Scientist: The target is VP5, with this sequence: MNVFVYSMRDIKSDFMAPTYSSNDAVAMRNFESAIEQSHDVLFTHRSDFQLFRIGSFDTDTGVLTPEKLPVLIKDGKDVVG

The starting nanobody, numbered sequentially along its chain, is: DVQLVESGGGLVQPGGSLRLSCAASGFTFNPGYMGWFRQAPGKEREFIGAINVDVGLKYYAISERGRFTISRDNSKNTLYLQMNSLRPEDTAVYYCAAAFFLFGGVDSASNWAYWGQGTLVTVSS

Predicted complex (target, then binder):
């Protein structure tokens, strides 16, 4: 199956280790929920974090296909709640 | 509030099998990841395996090669750990963990946001 690859960016440092989701909507919801449920800097400094889609991965063939450039999916400053 | 409750631990003889369960409740949306760790006395929590709940990708520690299987029943929000060919060195408290988003890889305990209280597995004659 083909899955999408996402990375959270800390604007004051680097892109973090990537993770997988089936689509942007699921990745965005998980990112928003992580911020909303956090008891640390992810909650208090959410404007420092951004969610990007960086590529796709085929779990049958092992082929990784990068995006030409990371695609901004959600900015932490826009997470309400 | 979010709760993770492990069950199925107990005393088992070497070579035996045991199935652990983790009942998840209080999530408005399913977490992105669920996983299993264990902690033997005097040691750090050790990664066993994890599942990406959305896409079903599974991750296993190399040390558990072929003996342990992770599965999840989405309809019951329950994570399972099937353990076969148990050895005395498998004796530990087994913890269920969850996270909406992981930032550093599945195998570091510090990356996981939610934890159960643990269930004790004792493997001895």
């Amino acid at each position: 199956m083909n899955v999408f690859v996402y990375s959270m960016r800390d604007i004051k440092s680097d892109f973090m280790a990537p993770t997988y989701s089936s689509n942007d909507a699921v990745a965005m919801r998980n990112f928003e929920s992580a911020i909303e449920q956090s008891h640390d800097v992810l909650f208090t400094h959410r404007s420092d974090f951004q969610l990007f889609r960086i590529g796709s991965f085929d779990t049958d063939t092992g082929v990784l296909t990068p995006e030409k450039l990371p695609v901004l999916i959600k900015d932490g400053k826009d997470v309400v709640g | 509030d979010v709760q993770l409750v492990e069950s199925g631990g107990g005393l088992v003889q070497p070579g035996g099998s045991l199935r652990l369960s983790c009942a998840a409740s209080g999530f408005t949306f399913n977490p992105g990841y669920m996983g299993w760790f264990r902690q033997a006395p005097g040691k750090e929590r050790e990664f066993i395996g994890a599942i990406n709940v959305d896409v079903g990708l599974k991750y296993y520690a190399i040390s558990e090669r072929g003996r342990f299987t992770i599965s999840r029943d989405n309809s019951k929000n329950t994570l399972y750990l099937q353990m076969n060919s148990l050895r005395p060195e498998d004796t530990a408290v087994y913890y269920c963990a969850a996270a909406f988003f992981l930032f550093g890889g599945v195998d570091s305990a510090s990356n996981w946001a939610y934890w159960g209280q643990g269930t004790l597995v004792t493997v001895s004659s």

Colleague: Every structure and binding outcome here is a prediction from a modelled interface, not a measurement.

Scientist: How should F103L rank against the starting design?

Colleague: About level in predicted binding, so the start remains the current lead. In CDR3, leucine touches the target's M8, M16 and L42 just as phenylalanine does. This hydrophobic patch apparently doesn't require an aromatic ring.

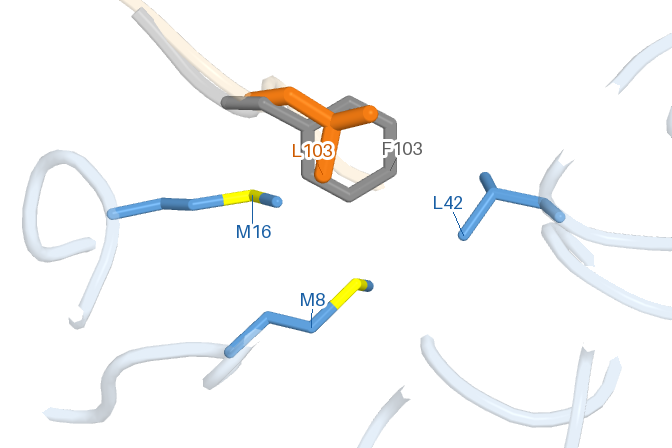
F103L, with the old side chain in gray, the new one in orange, and target residues M8, M16 and L42 in blue. Here and below, any dashes link polar atoms that lie close in one sampled model; the text goes by what most predictions agree on, which may be fewer bonds.

Scientist: I only have budget for mutations that improve binding. Does F29H qualify?

Colleague: It does; predicted binding goes up, and this becomes the current lead. In CDR1, phenylalanine simply rests against the target's R29. Histidine keeps that contact, reaches N30, and hydrogen-bonds to R29 and S33 on the same target helix. A ring with polar atoms seems to suit this polar surface.

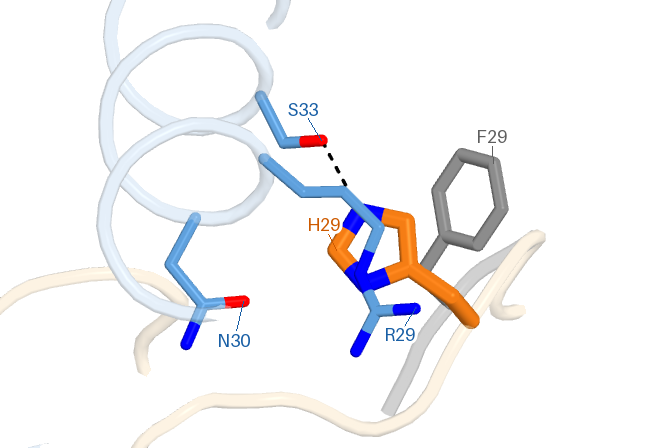
F29H beside target residues R29, N30 and S33.

Scientist: What do H29T, L57S and F100Q together do to binding strength?

Colleague: Predicted strength drops sharply. The mutations replace the hydrogen-bonding histidine, a CDR2 leucine lying against target Y20 and T59, and a CDR3 ring covering target N30, S33, A34 and Q37. Lost packing is a plausible cause, but no reliable bound arrangement emerges to show it.

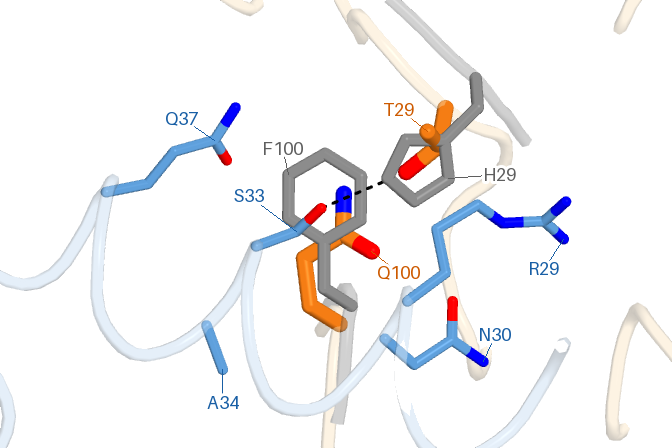
F100Q and H29T with target residues R29, N30, S33, A34 and Q37.

Scientist: Where does D54F rank against the current lead?

Colleague: Far below it in predicted binding. The CDR2 aspartate hydrogen-bonds to both the backbone and side chain of target S22, and touches V26. The candidate's placement is uncertain, but a phenylalanine side chain cannot make those bonds, and its bulk may fit poorly too.

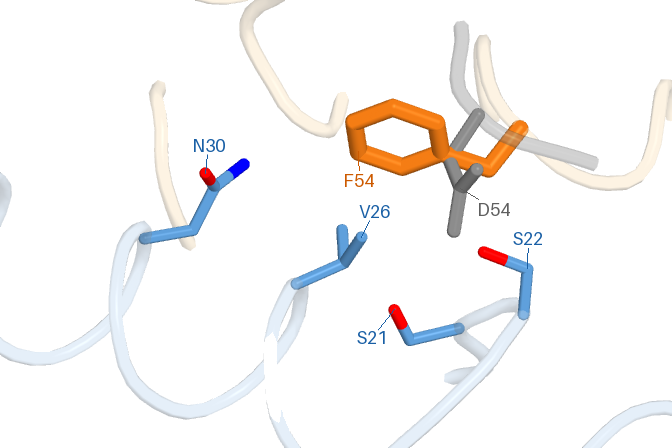
D54F near target residues S21, S22, V26 and N30.

Scientist: Would G32Y with L57T and Y114Q earn a place in my budget?

Colleague: No; expected binding falls steeply, with no dependable model of the complex. In the current lead, binder G32 only grazes target N30, and binder Y114 only grazes target Q37. Tyrosine might lack room where glycine sits, or threonine might cover target Y20 less well than leucine, but these effects can't be separated.

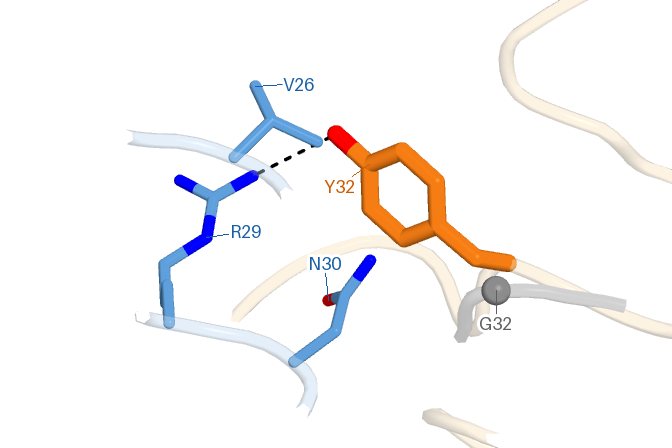
G32Y with target residues V26, R29 and N30.

Scientist: What is the impact of N52L, F100Q and F101E?

Colleague: A large decrease in predicted binding. In the current lead, N52 hydrogen-bonds to the backbone of target Y20, F100 lies along the target helix, and F101 sits among target T19, N30, F31 and L51. Burying a charged glutamate in that partly hydrophobic site is probably costly, though the other mutations may contribute and the new contacts are unresolved.

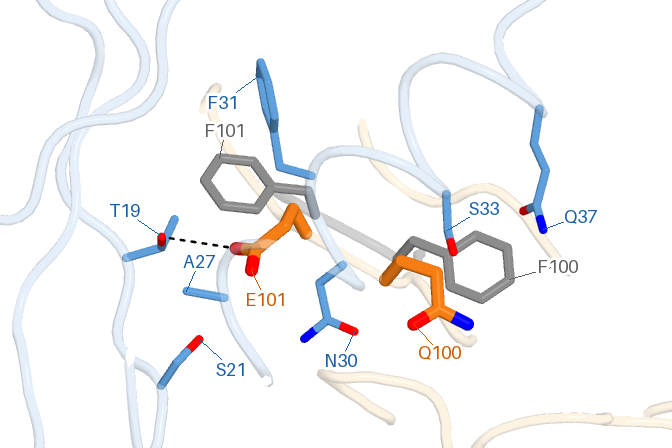
F101E and F100Q amid target residues including T19, N30, F31, S33 and Q37.

Scientist: How does H29I compare with the current lead?

Colleague: It ranks lower in predicted binding. Isoleucine still touches target R29, but loses the contact with N30 and the hydrogen bonds to R29 and S33. Like the original phenylalanine, it offers only nonpolar contact, which supports the idea that histidine's polar atoms matter.

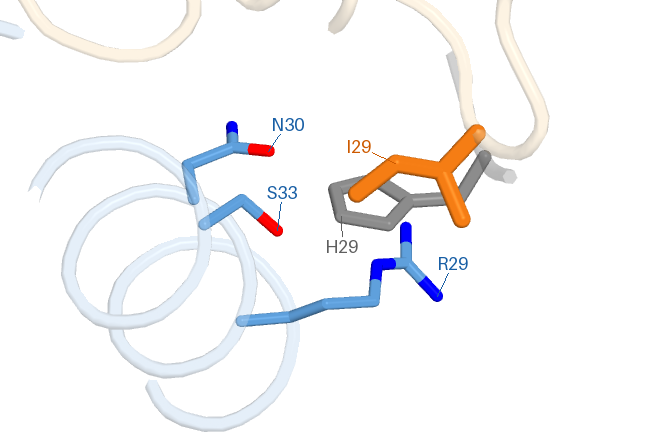
H29I beside target residues R29, N30 and S33.

Scientist: Does combining H29Q, D54Q and F101R qualify as an improvement?

Colleague: It doesn't; computed binding goes far down, and the candidate can't be placed with confidence. Arginine brings a charge to the site by target F31 and L51, while the glutamines may miss the hydrogen-bond geometry of binder H29 and D54. Any of these could be responsible.

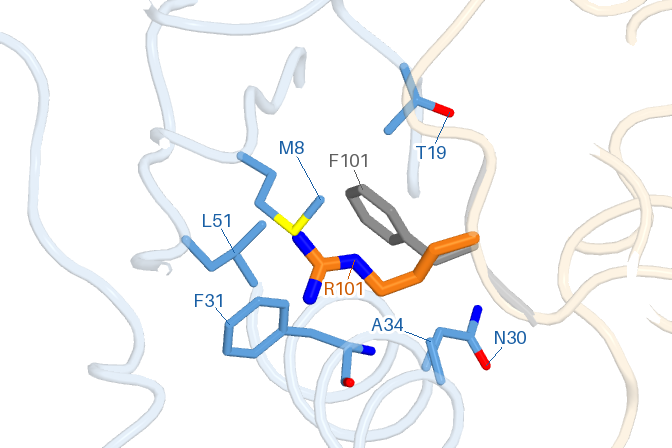
F101R, laid onto the earlier design's pose, with target residues M8, T19, N30, F31, A34 and L51.

Scientist: How do V55Y, L57D and F100L affect binding?

Colleague: They are predicted to weaken it greatly. In the current lead, V55 of CDR2 fits against target V3, S21 and S22. Tyrosine may be too large there, aspartate puts a charge beside target Y20, and leucine offers the helix less surface than phenylalanine. Without a trustworthy bound structure, these remain inferences.

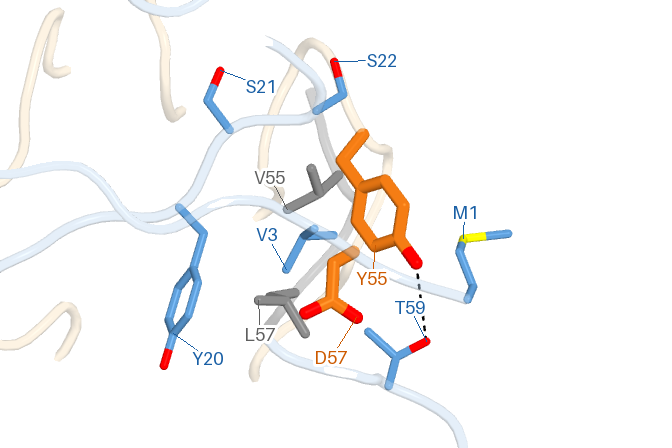
V55Y and L57D with target residues M1, V3, Y20, S21, S22 and T59.

Scientist: Where would you rank a candidate with L57F, F100Y and F103L?

Colleague: Above the current lead in predicted binding, so all three mutations carry forward alongside H29. Binder F57 keeps target Y20 and T59 and also reaches V3. Binder Y100 and L103 touch the same residues as their predecessors. The wider reach of F57 is an appealing explanation, and F103L alone is about neutral, but neither F57 nor Y100 can take sole credit.

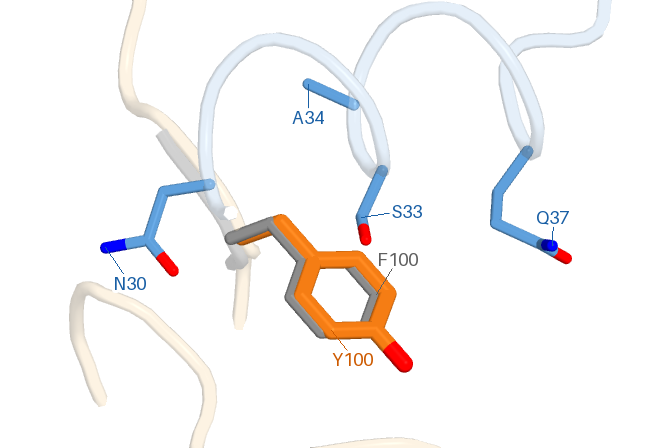
F100Y against target residues N30, S33, A34 and Q37.

Scientist: Is V55Y on its own worth my budget?

Colleague: No; predicted binding drops a long way. Tyrosine keeps target V3 and S21 and gains M1 and Y20, but gives up S22. Elsewhere, binder Y33 gains a hydrogen bond to the target's Y20 backbone, while binder F57 loses Y20 and binder L103 loses target M16. The larger ring seems to make its contacts at the expense of the existing fit.

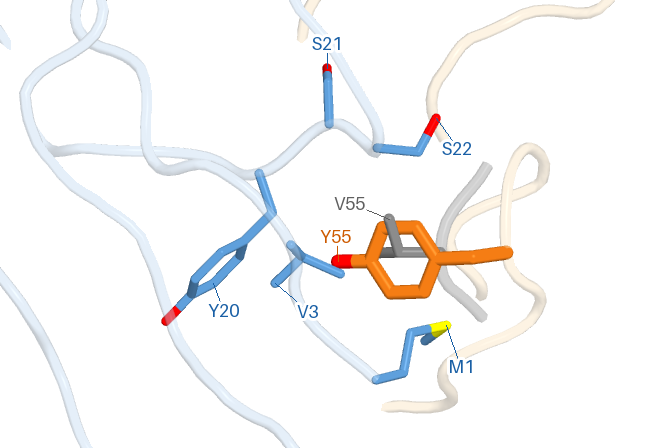
V55Y among target residues M1, V3, Y20, S21 and S22.

Scientist: Identify the effect of V53G, F57L and L103F on binding strength.

Colleague: Modelled strength decreases greatly. Binder F103 gains target S7, A17 and T19 but leaves L42, while binder L57 merely brushes target T59. Binder G26 and T28 form new hydrogen bonds to the helix, yet D54 loses its bonds to target S22, and F101 loses target M8. This suggests the nanobody shifts. Position 53 has no stable contact either way, though glycine there could loosen CDR2.

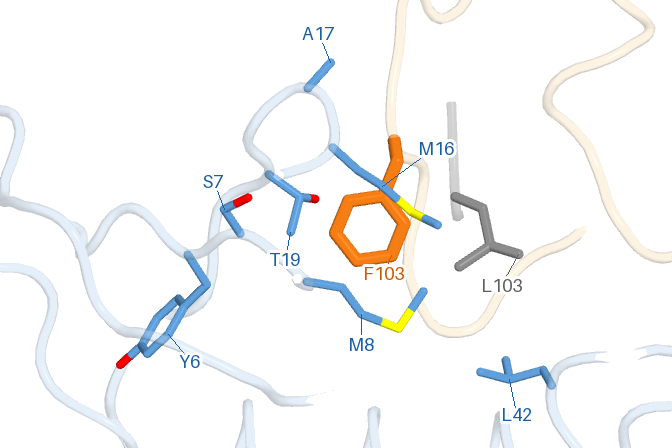
L103F with target residues including S7, M8, M16, A17, T19 and L42.

Scientist: How should N52R be ranked?

Colleague: Far below the current lead, by prediction. The compact CDR2 asparagine hydrogen-bonds to the backbone of Y20, on a target strand. Arginine is long and charged, and may not fit so close to that backbone, although no convincing bound arrangement is available to check.

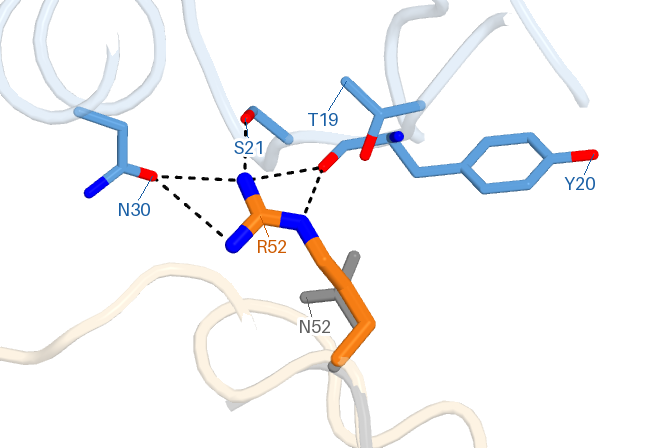
N52R near target residues T19, Y20, S21 and N30.

Scientist: And does N52L make the budget?

Colleague: It doesn't; expected binding goes down. Leucine is close to asparagine in size and still rests against target Y20, but the backbone hydrogen bond is gone. Together with arginine's larger loss, this suggests the position needs both modest size and a suitably placed polar group.

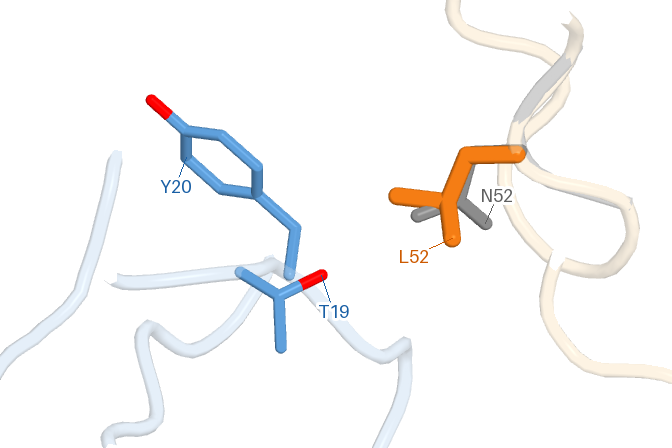
N52L beside target residues T19 and Y20.

Scientist: What does Y100N do to binding?

Colleague: Predicted binding weakens. Asparagine keeps target S33 and A34 and hydrogen-bonds to Q37, but no longer touches N30. Binder H29 also loses target N30, while binder Y114 gains contact with Q37. The new hydrogen bond apparently doesn't make up for a broad ring lying along the helix.

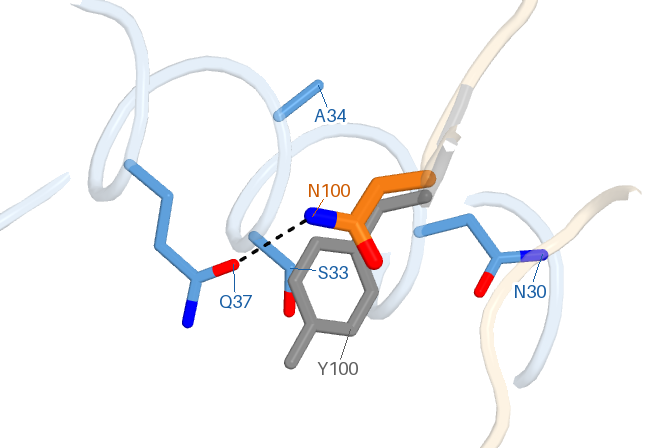
Y100N against target residues N30, S33, A34 and Q37.

Scientist: Where does the candidate with D54S, F57L and Y100Q stand?

Colleague: Far beneath the current lead in predicted binding, with no settled position on the target. Serine may not reproduce aspartate's bonds to target S22, and the other mutations remove the rings against target Y20 and the helix. How the loss divides among them is unknown.

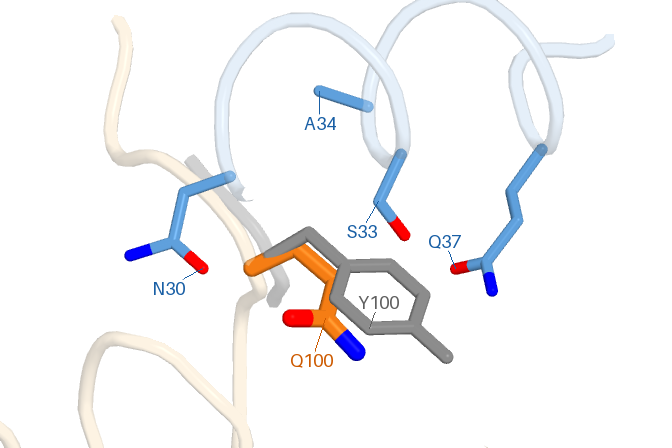
Y100Q with target residues N30, S33, A34 and Q37.

Scientist: Does G105L qualify for the budget?

Colleague: It qualifies; predicted binding rises, making this the current lead. The CDR3 glycine has no lasting contact with the target, whereas leucine reaches A17 in a target loop. Binder L103 loses target M16, but the added hydrophobic contact seems to outweigh that. Replacing glycine might also steady CDR3.

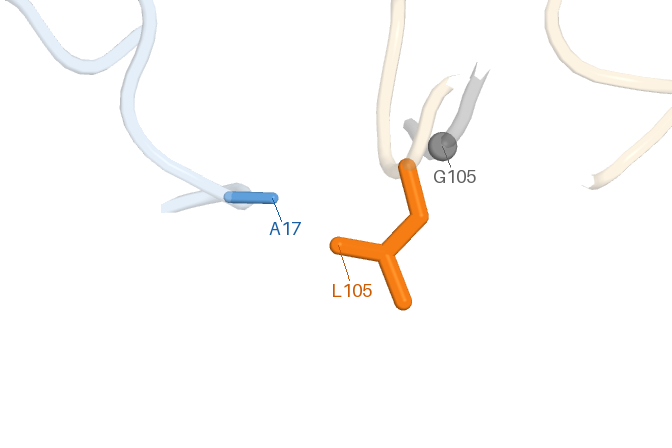
G105L beside target residue A17.

Scientist: What is the impact of N52D, F57L and V106P?

Colleague: Computed binding strength falls sharply. Binder D52 hardly meets target Y20 and lacks asparagine's backbone hydrogen bond, perhaps because a charged aspartate side chain cannot donate one. Binder L57 keeps target Y20 but loses V3 and T59. Position 106 makes no consistent contact before or after, so the contacts can't tell us proline's effect.

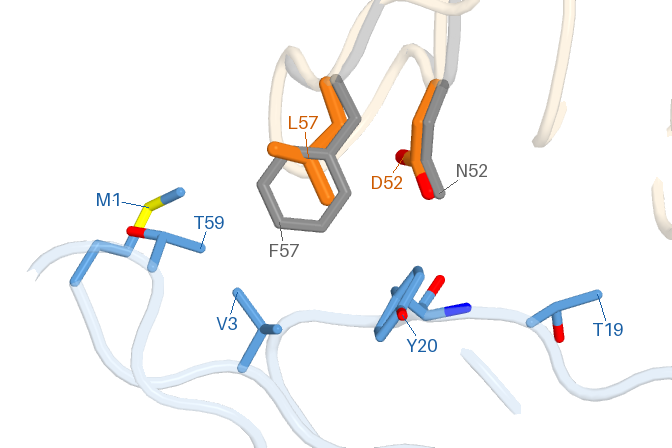
F57L and N52D with target residues M1, V3, T19, Y20 and T59.

Scientist: Which design is best overall?

Colleague: The one carrying F29H, L57F, F100Y, F103L and G105L. It is predicted to bind far better than the start, with moderate confidence in its modelled interface. Its sequence is: DVQLVESGGGLVQPGGSLRLSCAASGFTHNPGYMGWFRQAPGKEREFIGAINVDVGFKYYAISERGRFTISRDNSKNTLYLQMNSLRPEDTAVYYCAAAYFLLGLVDSASNWAYWGQGTLVTVSS

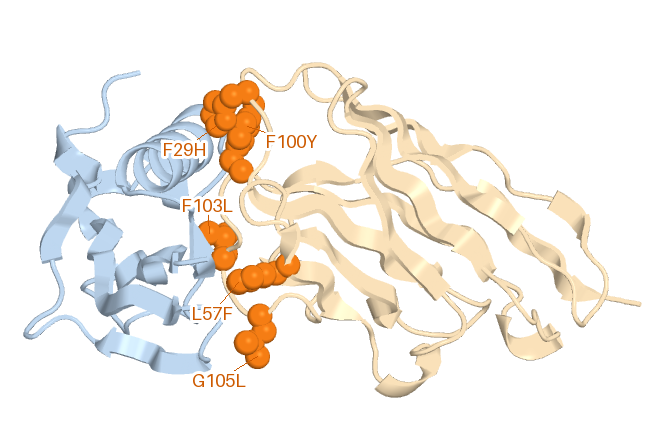
The whole final complex, with the target in pale blue, the binder in pale orange, and side chains that differ from the start as orange spheres.

Scientist: So what does this target want from a binder?

Colleague: Along the target helix from R29 to Q37, the predictions favor rings. At binder position 29 they prefer histidine, which hydrogen-bonds to target S33, over phenylalanine or isoleucine. At 100 they favor an aromatic side chain, with tyrosine ahead of asparagine.

In CDR2, they favor compact polar residues that bond to the target backbone: N52 to target Y20, and D54 to target S22. Beside these, they favor a small valine at 55 and a hydrophobic group at 57, where phenylalanine spans target V3, Y20 and T59.

In the rest of CDR3, they favor nonpolar side chains: F101 against target M8, F31 and L51, leucine or phenylalanine at 103, and leucine at 105 to reach target A17. The preferences at 57 and 101 are less certain, because those positions only change alongside others.

The predictions argue against bulky replacements at 52, 54 and 55, against giving up the backbone hydrogen bonds and, more tentatively, against charges at 57 or 101. They favor added contacts that leave the existing fit largely intact.